User: The target is an EthD domain-containing protein from Bacteroidota, possibly a single domain of it, and the binder is a 66-residue minibinder.

Target: MKTNFILLLLVISTFVTSCQKDTSLDKKGRVKVTILYPNSDGKTFDMDYYATKHMPMVADLMGDALKGLHIDTGISGRTPNDPIPYLAIGYLYFDSLEAYQEAFAPVAEKIVTDIPNYTNTQPVIQISEIVQ

Starting binder: QKKKKKKELKKILRILFQIYYFLQDELLEYLMQGDDDDDNKKIKKQIRKYLKIIRKEIEEVSKALK

In silico complex, binder last:
Amino acid sequence: MKTNFILLLLVISTFVTSCQKDTSLDKKGRVKVTILYPNSDGKTFDMDYYATKHMPMVADLMGDALKGLHIDTGISGRTPNDPIPYLAIGYLYFDSLEAYQEAFAPVAEKIVTDIPNYTNTQPVIQISEIVQ
Amino acid sequence: QKKKKKKELKKILRILFQIYYFLQDELLEYLMQGDDDDDNKKIKKQIRKYLKIIRKEIEEVSKALK
Repeated sequence: MKTNFILLLLVISTFVTSCQKDTSLDKKGRVKVTILYPNSDGKTFDMDYYATKHMPMVADLMGDALKGLHIDTGISGRTPNDPIPYLAIGYLYFDSLEAYQEAFAPVAEKIVTDIPNYTNTQPVIQISEIVQ
Repeated sequence: QKKKKKKELKKILRILFQIYYFLQDELLEYLMQGDDDDDNKKIKKQIRKYLKIIRKEIEEVSKALK
């Protein structure tokens, strides 16, 4: 009787532990969309608008397909006195390329047409699969 | 037949996304111009027209793949 109860508790414990979600954004195989805003003479970037208006709108439009979002502002190039190569970098995380494509395509024009409200630099976009 | 048709539809879908994103990048380039003359307005309107057509085709091919 007690032996069977102990075995049942052990099985329940392993099931509960096994059901825990991996919440890491940098999980291997996840898709990361990196949006680079190049810095050069005359280029500007409004980080306040990007962080408080544009990227929240992107998150709302992408819905549950978007698993994470990060925004970076530049500190320097390779050395402390080197100018930053990018004014800003955005990151969007998806479970797959297909999830990104299906979420982005219907809202792409709304997202793209907002870009001139915060920058005059043409973004460079790379779609990547996380390796580690 | 069914596998061959799905393979051809996936090729079409990839090409449609290439055209779609190319046109989105072109639209953005015109949107970033500071002086928006009548020619630029016509070009943007035509790009938007093509974007609508391509998006509809993406939807139809995606539906056929399901």

Where is the site?

Expert: It spans target residues E98 to P123, a largely helical stretch ending in a loop. The binder's first helix lies along it, and the second reaches target E109. All structures and binding effects here are computed predictions, not experimental findings. Each candidate is compared with the parent, the best design so far.

User: Binder F17, in the first helix, rests on target Q101 and A105, while R48, in the second, forms a salt bridge with target E109. Should F17→P + R48→G be considered a gain-of-binding variant?

Expert: No, it is predicted to lose binding heavily. No reliable pose emerges. Proline and glycine both tend to destabilize helices, so the damage may go beyond the missing side chains.

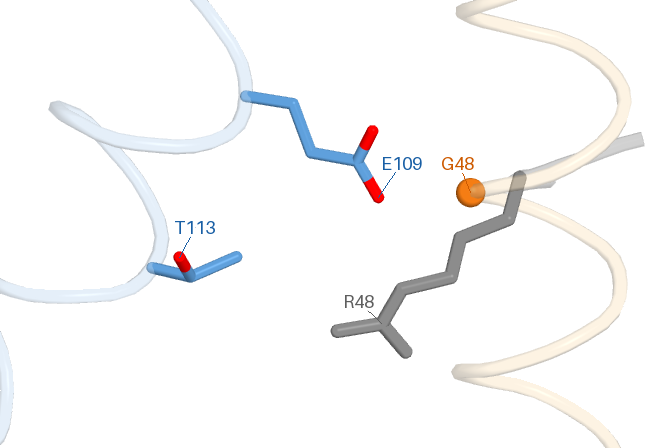
R48→G near target E109 and T113, with the old side chain gray, the new one orange and target residues blue. Dashes in these pictures mark polar contacts in a single prediction; the text counts only contacts that most of the models share.

User: Binder L31 touches target T113, and R55 grazes target A105 and P106. Give me a call on L31→F + R55→E: keep, cut, or indifferent?

Expert: Cut; predicted binding worsens sharply, and the binder cannot be placed with confidence. Glutamate may be repelled by this acidic site, or the ring may fit poorly.

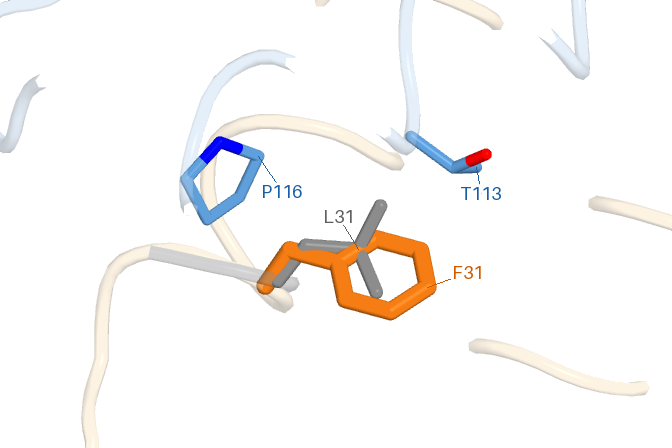
L31→F beside target T113 and P116.

User: Binder S62, late in the second helix, has no stable contact. Is S62→L expected to be affinity-enhancing or affinity-reducing?

Expert: Expected to be strongly enhancing, so this becomes the parent. L62 packs against target E102, and binder Y21 gains a hydrogen bond to target Y100 as first-helix contacts rearrange. Leucine probably spans a gap serine cannot, and it also favors a helix.

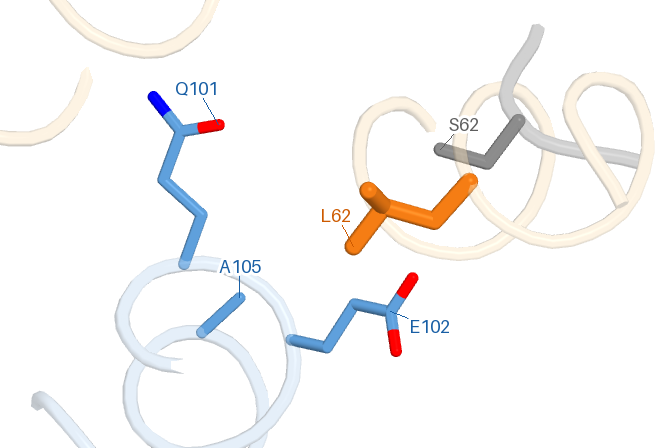
S62→L with target Q101, E102 and A105.

User: Binder Y20 hydrogen-bonds to the backbone of target A105 and packs against A105 and A108. Binder L31 now meets target T113 and P116. Should I expect Y20→L + L31→Y to boost binding?

Expert: No, expect a steep decline, with no dependable pose. Leucine cannot supply that hydrogen bond, and tyrosine may crowd position 31; either could be responsible.

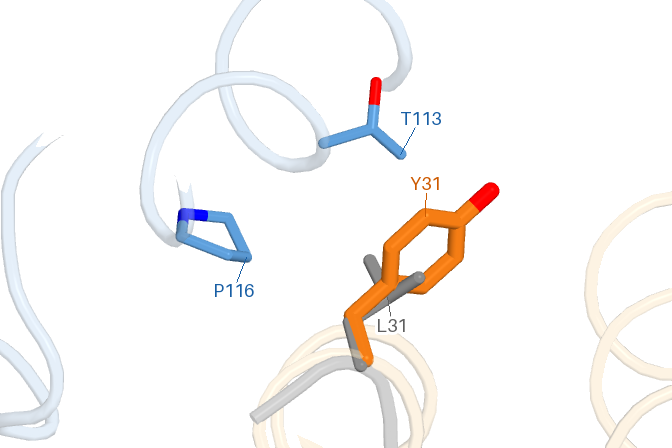
L31→Y beside target T113 and P116.

User: Binder F17 touches target Q101, and L28 nestles among target I115, P116, Q122 and P123. Should F17→L + L28→K be considered a gain-of-binding variant?

Expert: No, the predicted loss is large, and the binder's placement is uncertain. Putting a charge into a mostly nonpolar patch is a plausible cause, though losing the ring at 17 may contribute.

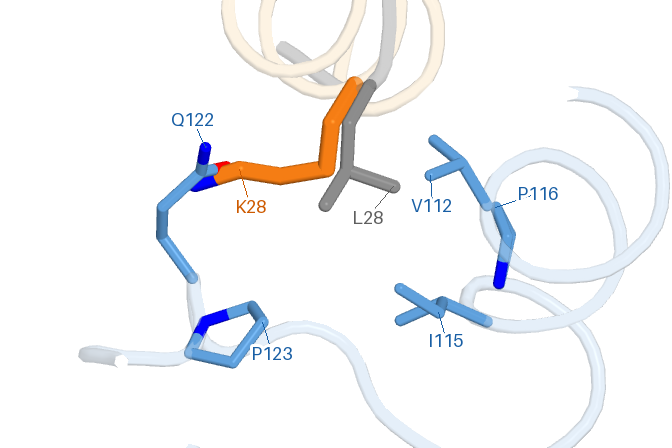
L28→K, laid onto the parent's pose, among target V112, I115, P116, Q122 and P123.

User: Binder K52 only brushes target E109, and F17 still rests on target Q101. Keep, cut, or indifferent on F17→W + K52→H?

Expert: Cut; modelled binding worsens greatly. W17 covers target Q101, F104 and A105, but binder Y20 loses its hydrogen bond and packing with A105. That loss may matter, as may removing a positive charge near E109. Neither substitution can be blamed alone.

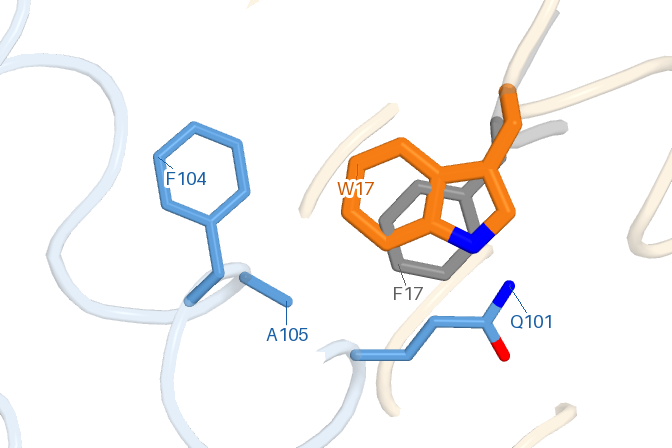
F17→W against target Q101, F104 and A105.

User: Binder Q24, midway along the first helix, lies on target F104 and V112, and L31 on target T113 and P116. Is Q24→L + L31→E expected to enhance or reduce affinity?

Expert: Expected to enhance it, and both carry forward. L24 contacts target F104, A108 and V112, while E31 keeps only T113. Leucine plausibly suits that hydrophobic surface better than a polar amide, although its effect is not isolated.

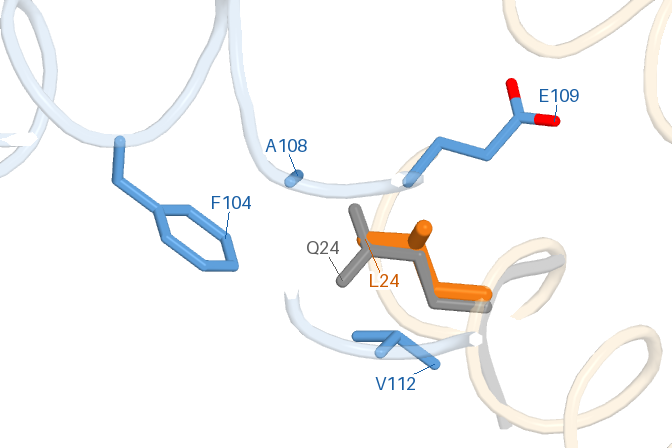
Q24→L among target F104, A108, E109 and V112.

User: Binder Y20 hydrogen-bonds to target A105, and R55 leans on target A105 and P106. Should I expect Y20→F + R55→A to boost binding?

Expert: No, expect essentially no change; the parent stays. F20 still packs against target A105 and A108, and A55 against A105. The hydrogen bond disappears, suggesting that the ring matters more than its hydroxyl.

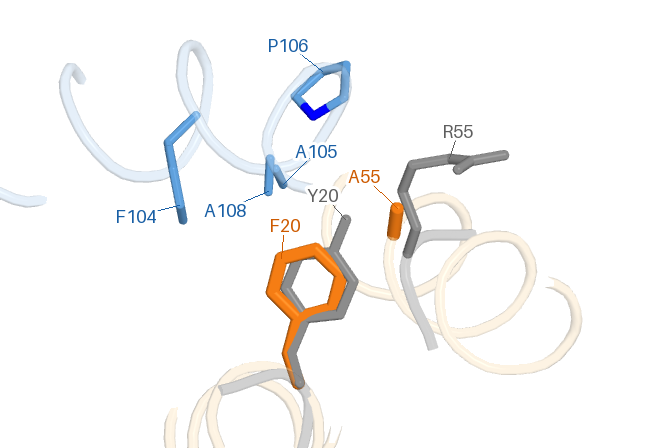
Y20→F + R55→A with target F104, A105, P106 and A108.

User: Binder R14 has no lasting contact, F17 touches target Q101, and E59 skims target P106. Should R14→K + F17→W + E59→M be considered a gain-of-binding variant?

Expert: Yes, it gains predicted binding and becomes the parent. W17 spreads over target Q101, F104 and A105, M59 packs against target P106, and K14 stays free. Binder R55 gains a salt bridge to target E109. Added nonpolar contact may explain the gain, and this time tryptophan coexists with Y20's contacts.

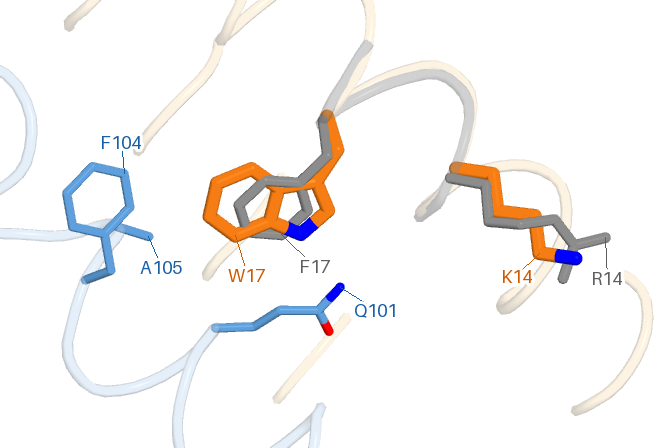
F17→W + R14→K with target Q101, F104 and A105.

User: Binder Y20 sits on target A105 and A108, and R55 engages target A105, P106 and E109. What is the call on Y20→I + R55→L: keep, cut, or indifferent?

Expert: Cut; computed binding is much worse. I20 makes no sustained contact, and L55 retains only target A105. Since the phenylalanine and alanine pair is tolerated, the missing ring is the likelier cause, though the salt bridge goes too.

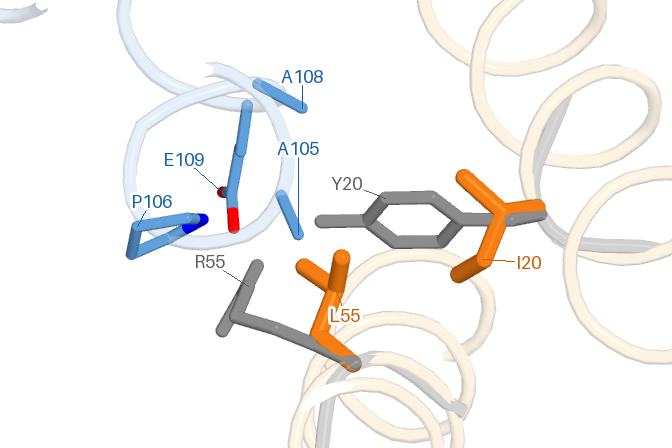
Y20→I + R55→L with target A105, P106, A108 and E109.

User: Binder Y21 hydrogen-bonds to target Y100 and touches F104, while binder R48 salt-bridges to target E109. Is Y21→V + R48→K expected to be affinity-enhancing or affinity-reducing?

Expert: Expected to be enhancing, making it the new parent. V21 leaves the interface, and K48 touches E109 without the salt bridge. However, binder W17 now reaches target Y100, and L24 regains target F104. A smaller residue at 21 may let these neighbors settle closer.

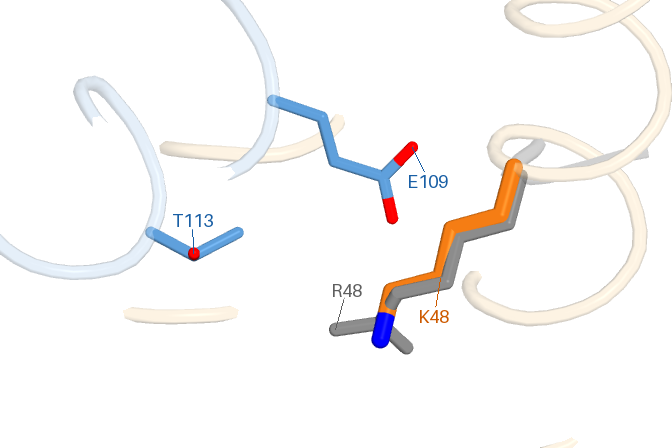
R48→K near target E109 and T113.

User: Binder L13 grazes target Q101, L51 meets target E109, and L62 covers target E98, Q101 and E102. Should I expect L13→V + L51→F + L62→F to boost binding?

Expert: No, expect a decline. V13 remains marginal, F51 adds target A108, and F62 drops target E98. Binder K48 loses target E109, and R55 loses a hydrogen bond to the target's A105 backbone, so the added bulk may disturb the second helix's fit.

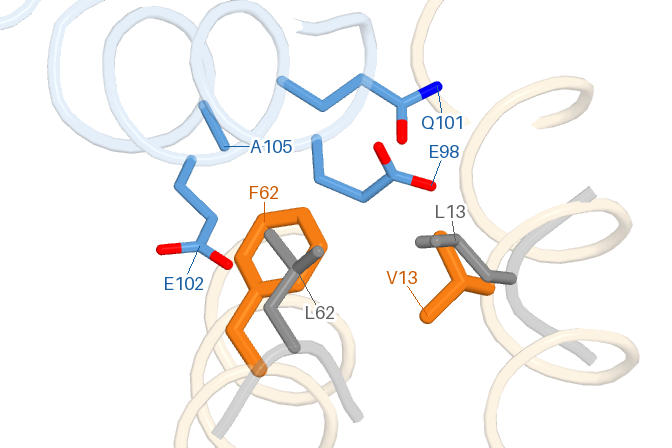
L62→F + L13→V with target E98, Q101, E102 and A105.

User: Binder L24 fits against target F104, A108 and V112, and E31 against target T113. Should L24→F + E31→N be considered a gain-of-binding variant?

Expert: No, a large loss is predicted. F24 trades target F104 for E109, and N31 only skims target T113 and P116. Binder L27, L28 and M32 also shed contacts, as though the ring props that end of the helix away.

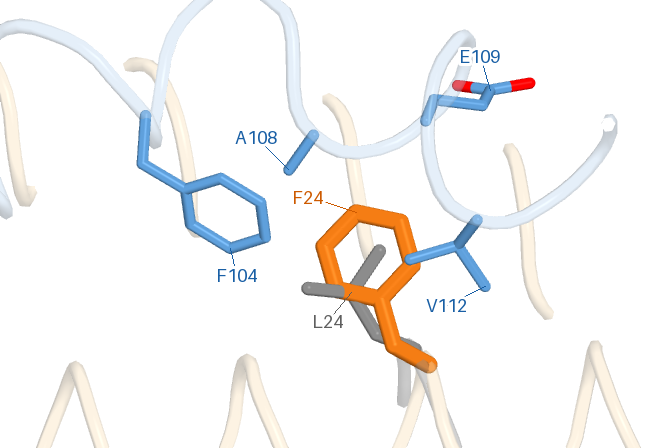
L24→F among target F104, A108, E109 and V112.

User: Binder W17 contacts target Y100, Q101, F104 and A105, and L62 contacts target E98, Q101 and E102. Give me a call on W17→F + L62→F.

Expert: Indifferent; predicted binding is flat, and the parent stays. F17 holds target Q101 and F104, while F62 keeps leucine's partners. Both positions seem to accept more than one large hydrophobic side chain.

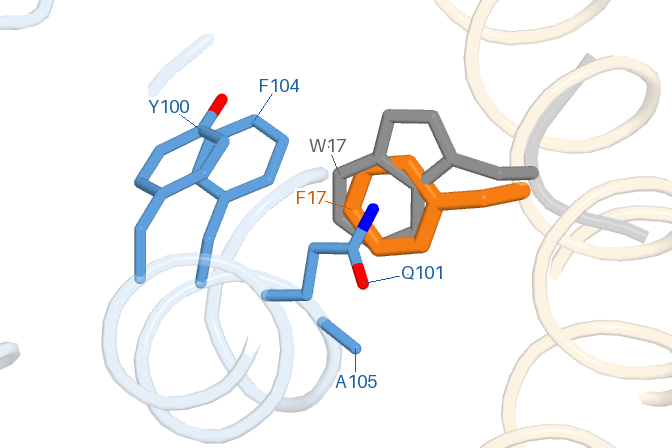
W17→F against target Y100, Q101, F104 and A105.

User: With binder L24 on target F104, A108 and V112, is L24→W alone expected to enhance or reduce affinity?

Expert: Expected to reduce it. Like phenylalanine, W24 exchanges target F104 for E109, and binder L27 and E31 both lose target T113. This single substitution supports the idea that aromatic rings are too bulky here.

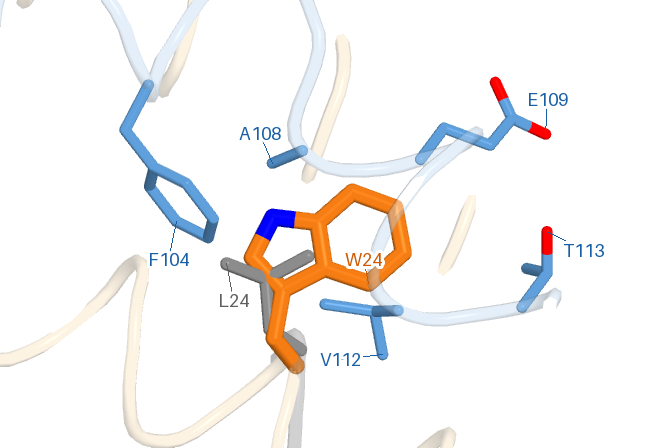
L24→W among target F104, A108, E109, V112 and T113.

User: Binder L51 touches target E109, R55 bonds to target E109 and the A105 backbone, and E60 has no regular partner. Should I expect L51→I + R55→K + E60→A to boost binding?

Expert: No, expect about the same, so none is kept. I51 hardly reaches E109, A60 stays free, and K55 packs against target A105 and P106 without arginine's polar bonds. Those bonds appear dispensable.

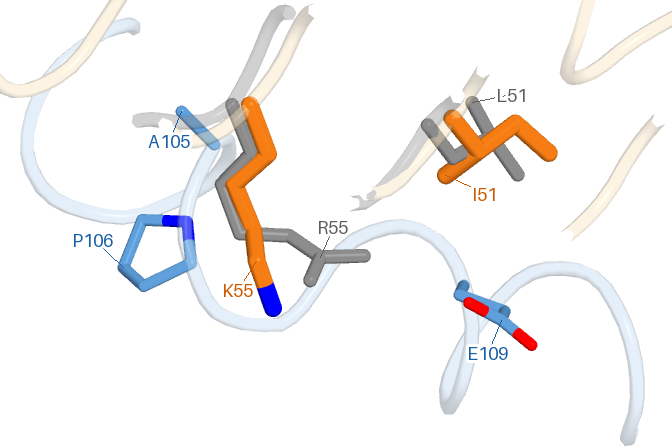
R55→K + L51→I with target A105, P106 and E109.

User: Binder M32 meets target P116 and N120, and R55 meets target A105, P106 and E109. Should M32→F + R55→K be considered a gain-of-binding variant?

Expert: No, it is neutral in the predictions and is not adopted. F32 adds target I115, T121 and Q122, while K55 again lacks the polar bonds. The contacts do not explain why broader packing brings no gain.

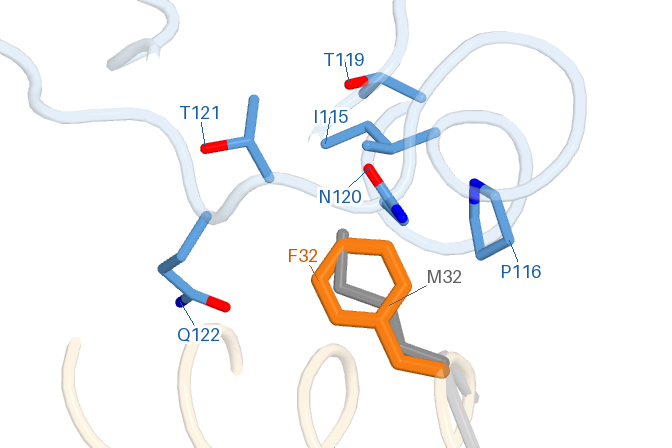
M32→F beside target I115, P116, T119, N120, T121 and Q122.

User: Binder D25, in the first helix, just brushes target Q122. Keep, cut, or indifferent on D25→E?

Expert: Indifferent; computed binding is flat. E25 also only brushes Q122, so a longer side chain with the same charge probably changes little at this edge.

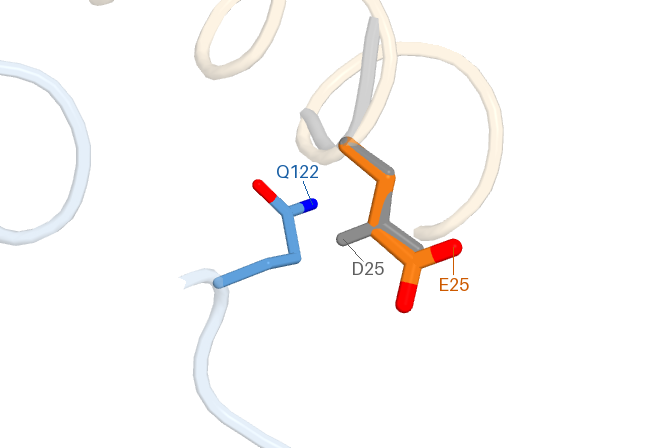
D25→E near target Q122.

User: Which design comes out best overall?

Expert: The one carrying R14→K + F17→W + Y21→V + Q24→L + L31→E + R48→K + E59→M + S62→L. It is predicted to bind far better than the start, with a confidently modelled interface.

Final binder: QKKKKKKELKKILKILWQIYVFLLDELLEYEMQGDDDDDNKKIKKQIKKYLKIIRKEIMEVLKALK

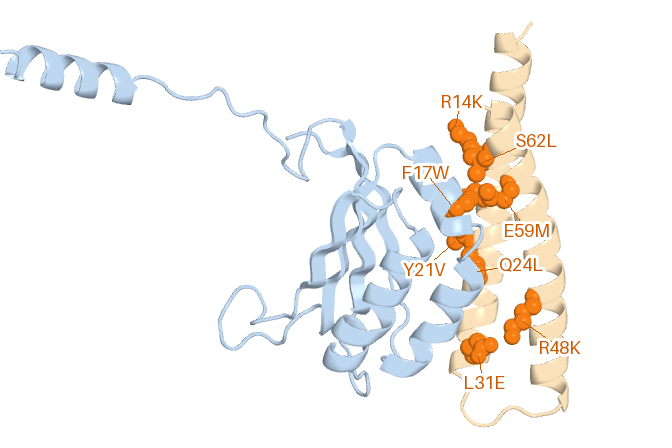
The final complex, with the target pale blue, the binder pale orange and side chains that differ from the start as orange spheres.

User: What does this target want from a binder?

Expert: The predictions favor a hydrophobic stripe on the binder's first helix: tryptophan or phenylalanine at 17 against target Q101 and F104, tyrosine or phenylalanine at 20 over A105 and A108, leucine at 24 between F104 and V112, and leucine at 28 by I115, P116 and P123. Position 21 can be small.

On the second helix, they favor a large hydrophobic residue at 62 against target E102, the only gain traced to a single substitution. Methionine at 59, on target P106, belongs to an improved combination. Basic residues border target E109, but individual salt bridges appear optional.

They disfavor aromatic bulk at binder position 24. With less certainty, because these come paired with other substitutions, they also disfavor aliphatic residues at 20, lysine at 28, rings at 31, glutamate at 55, and proline or glycine within the helices.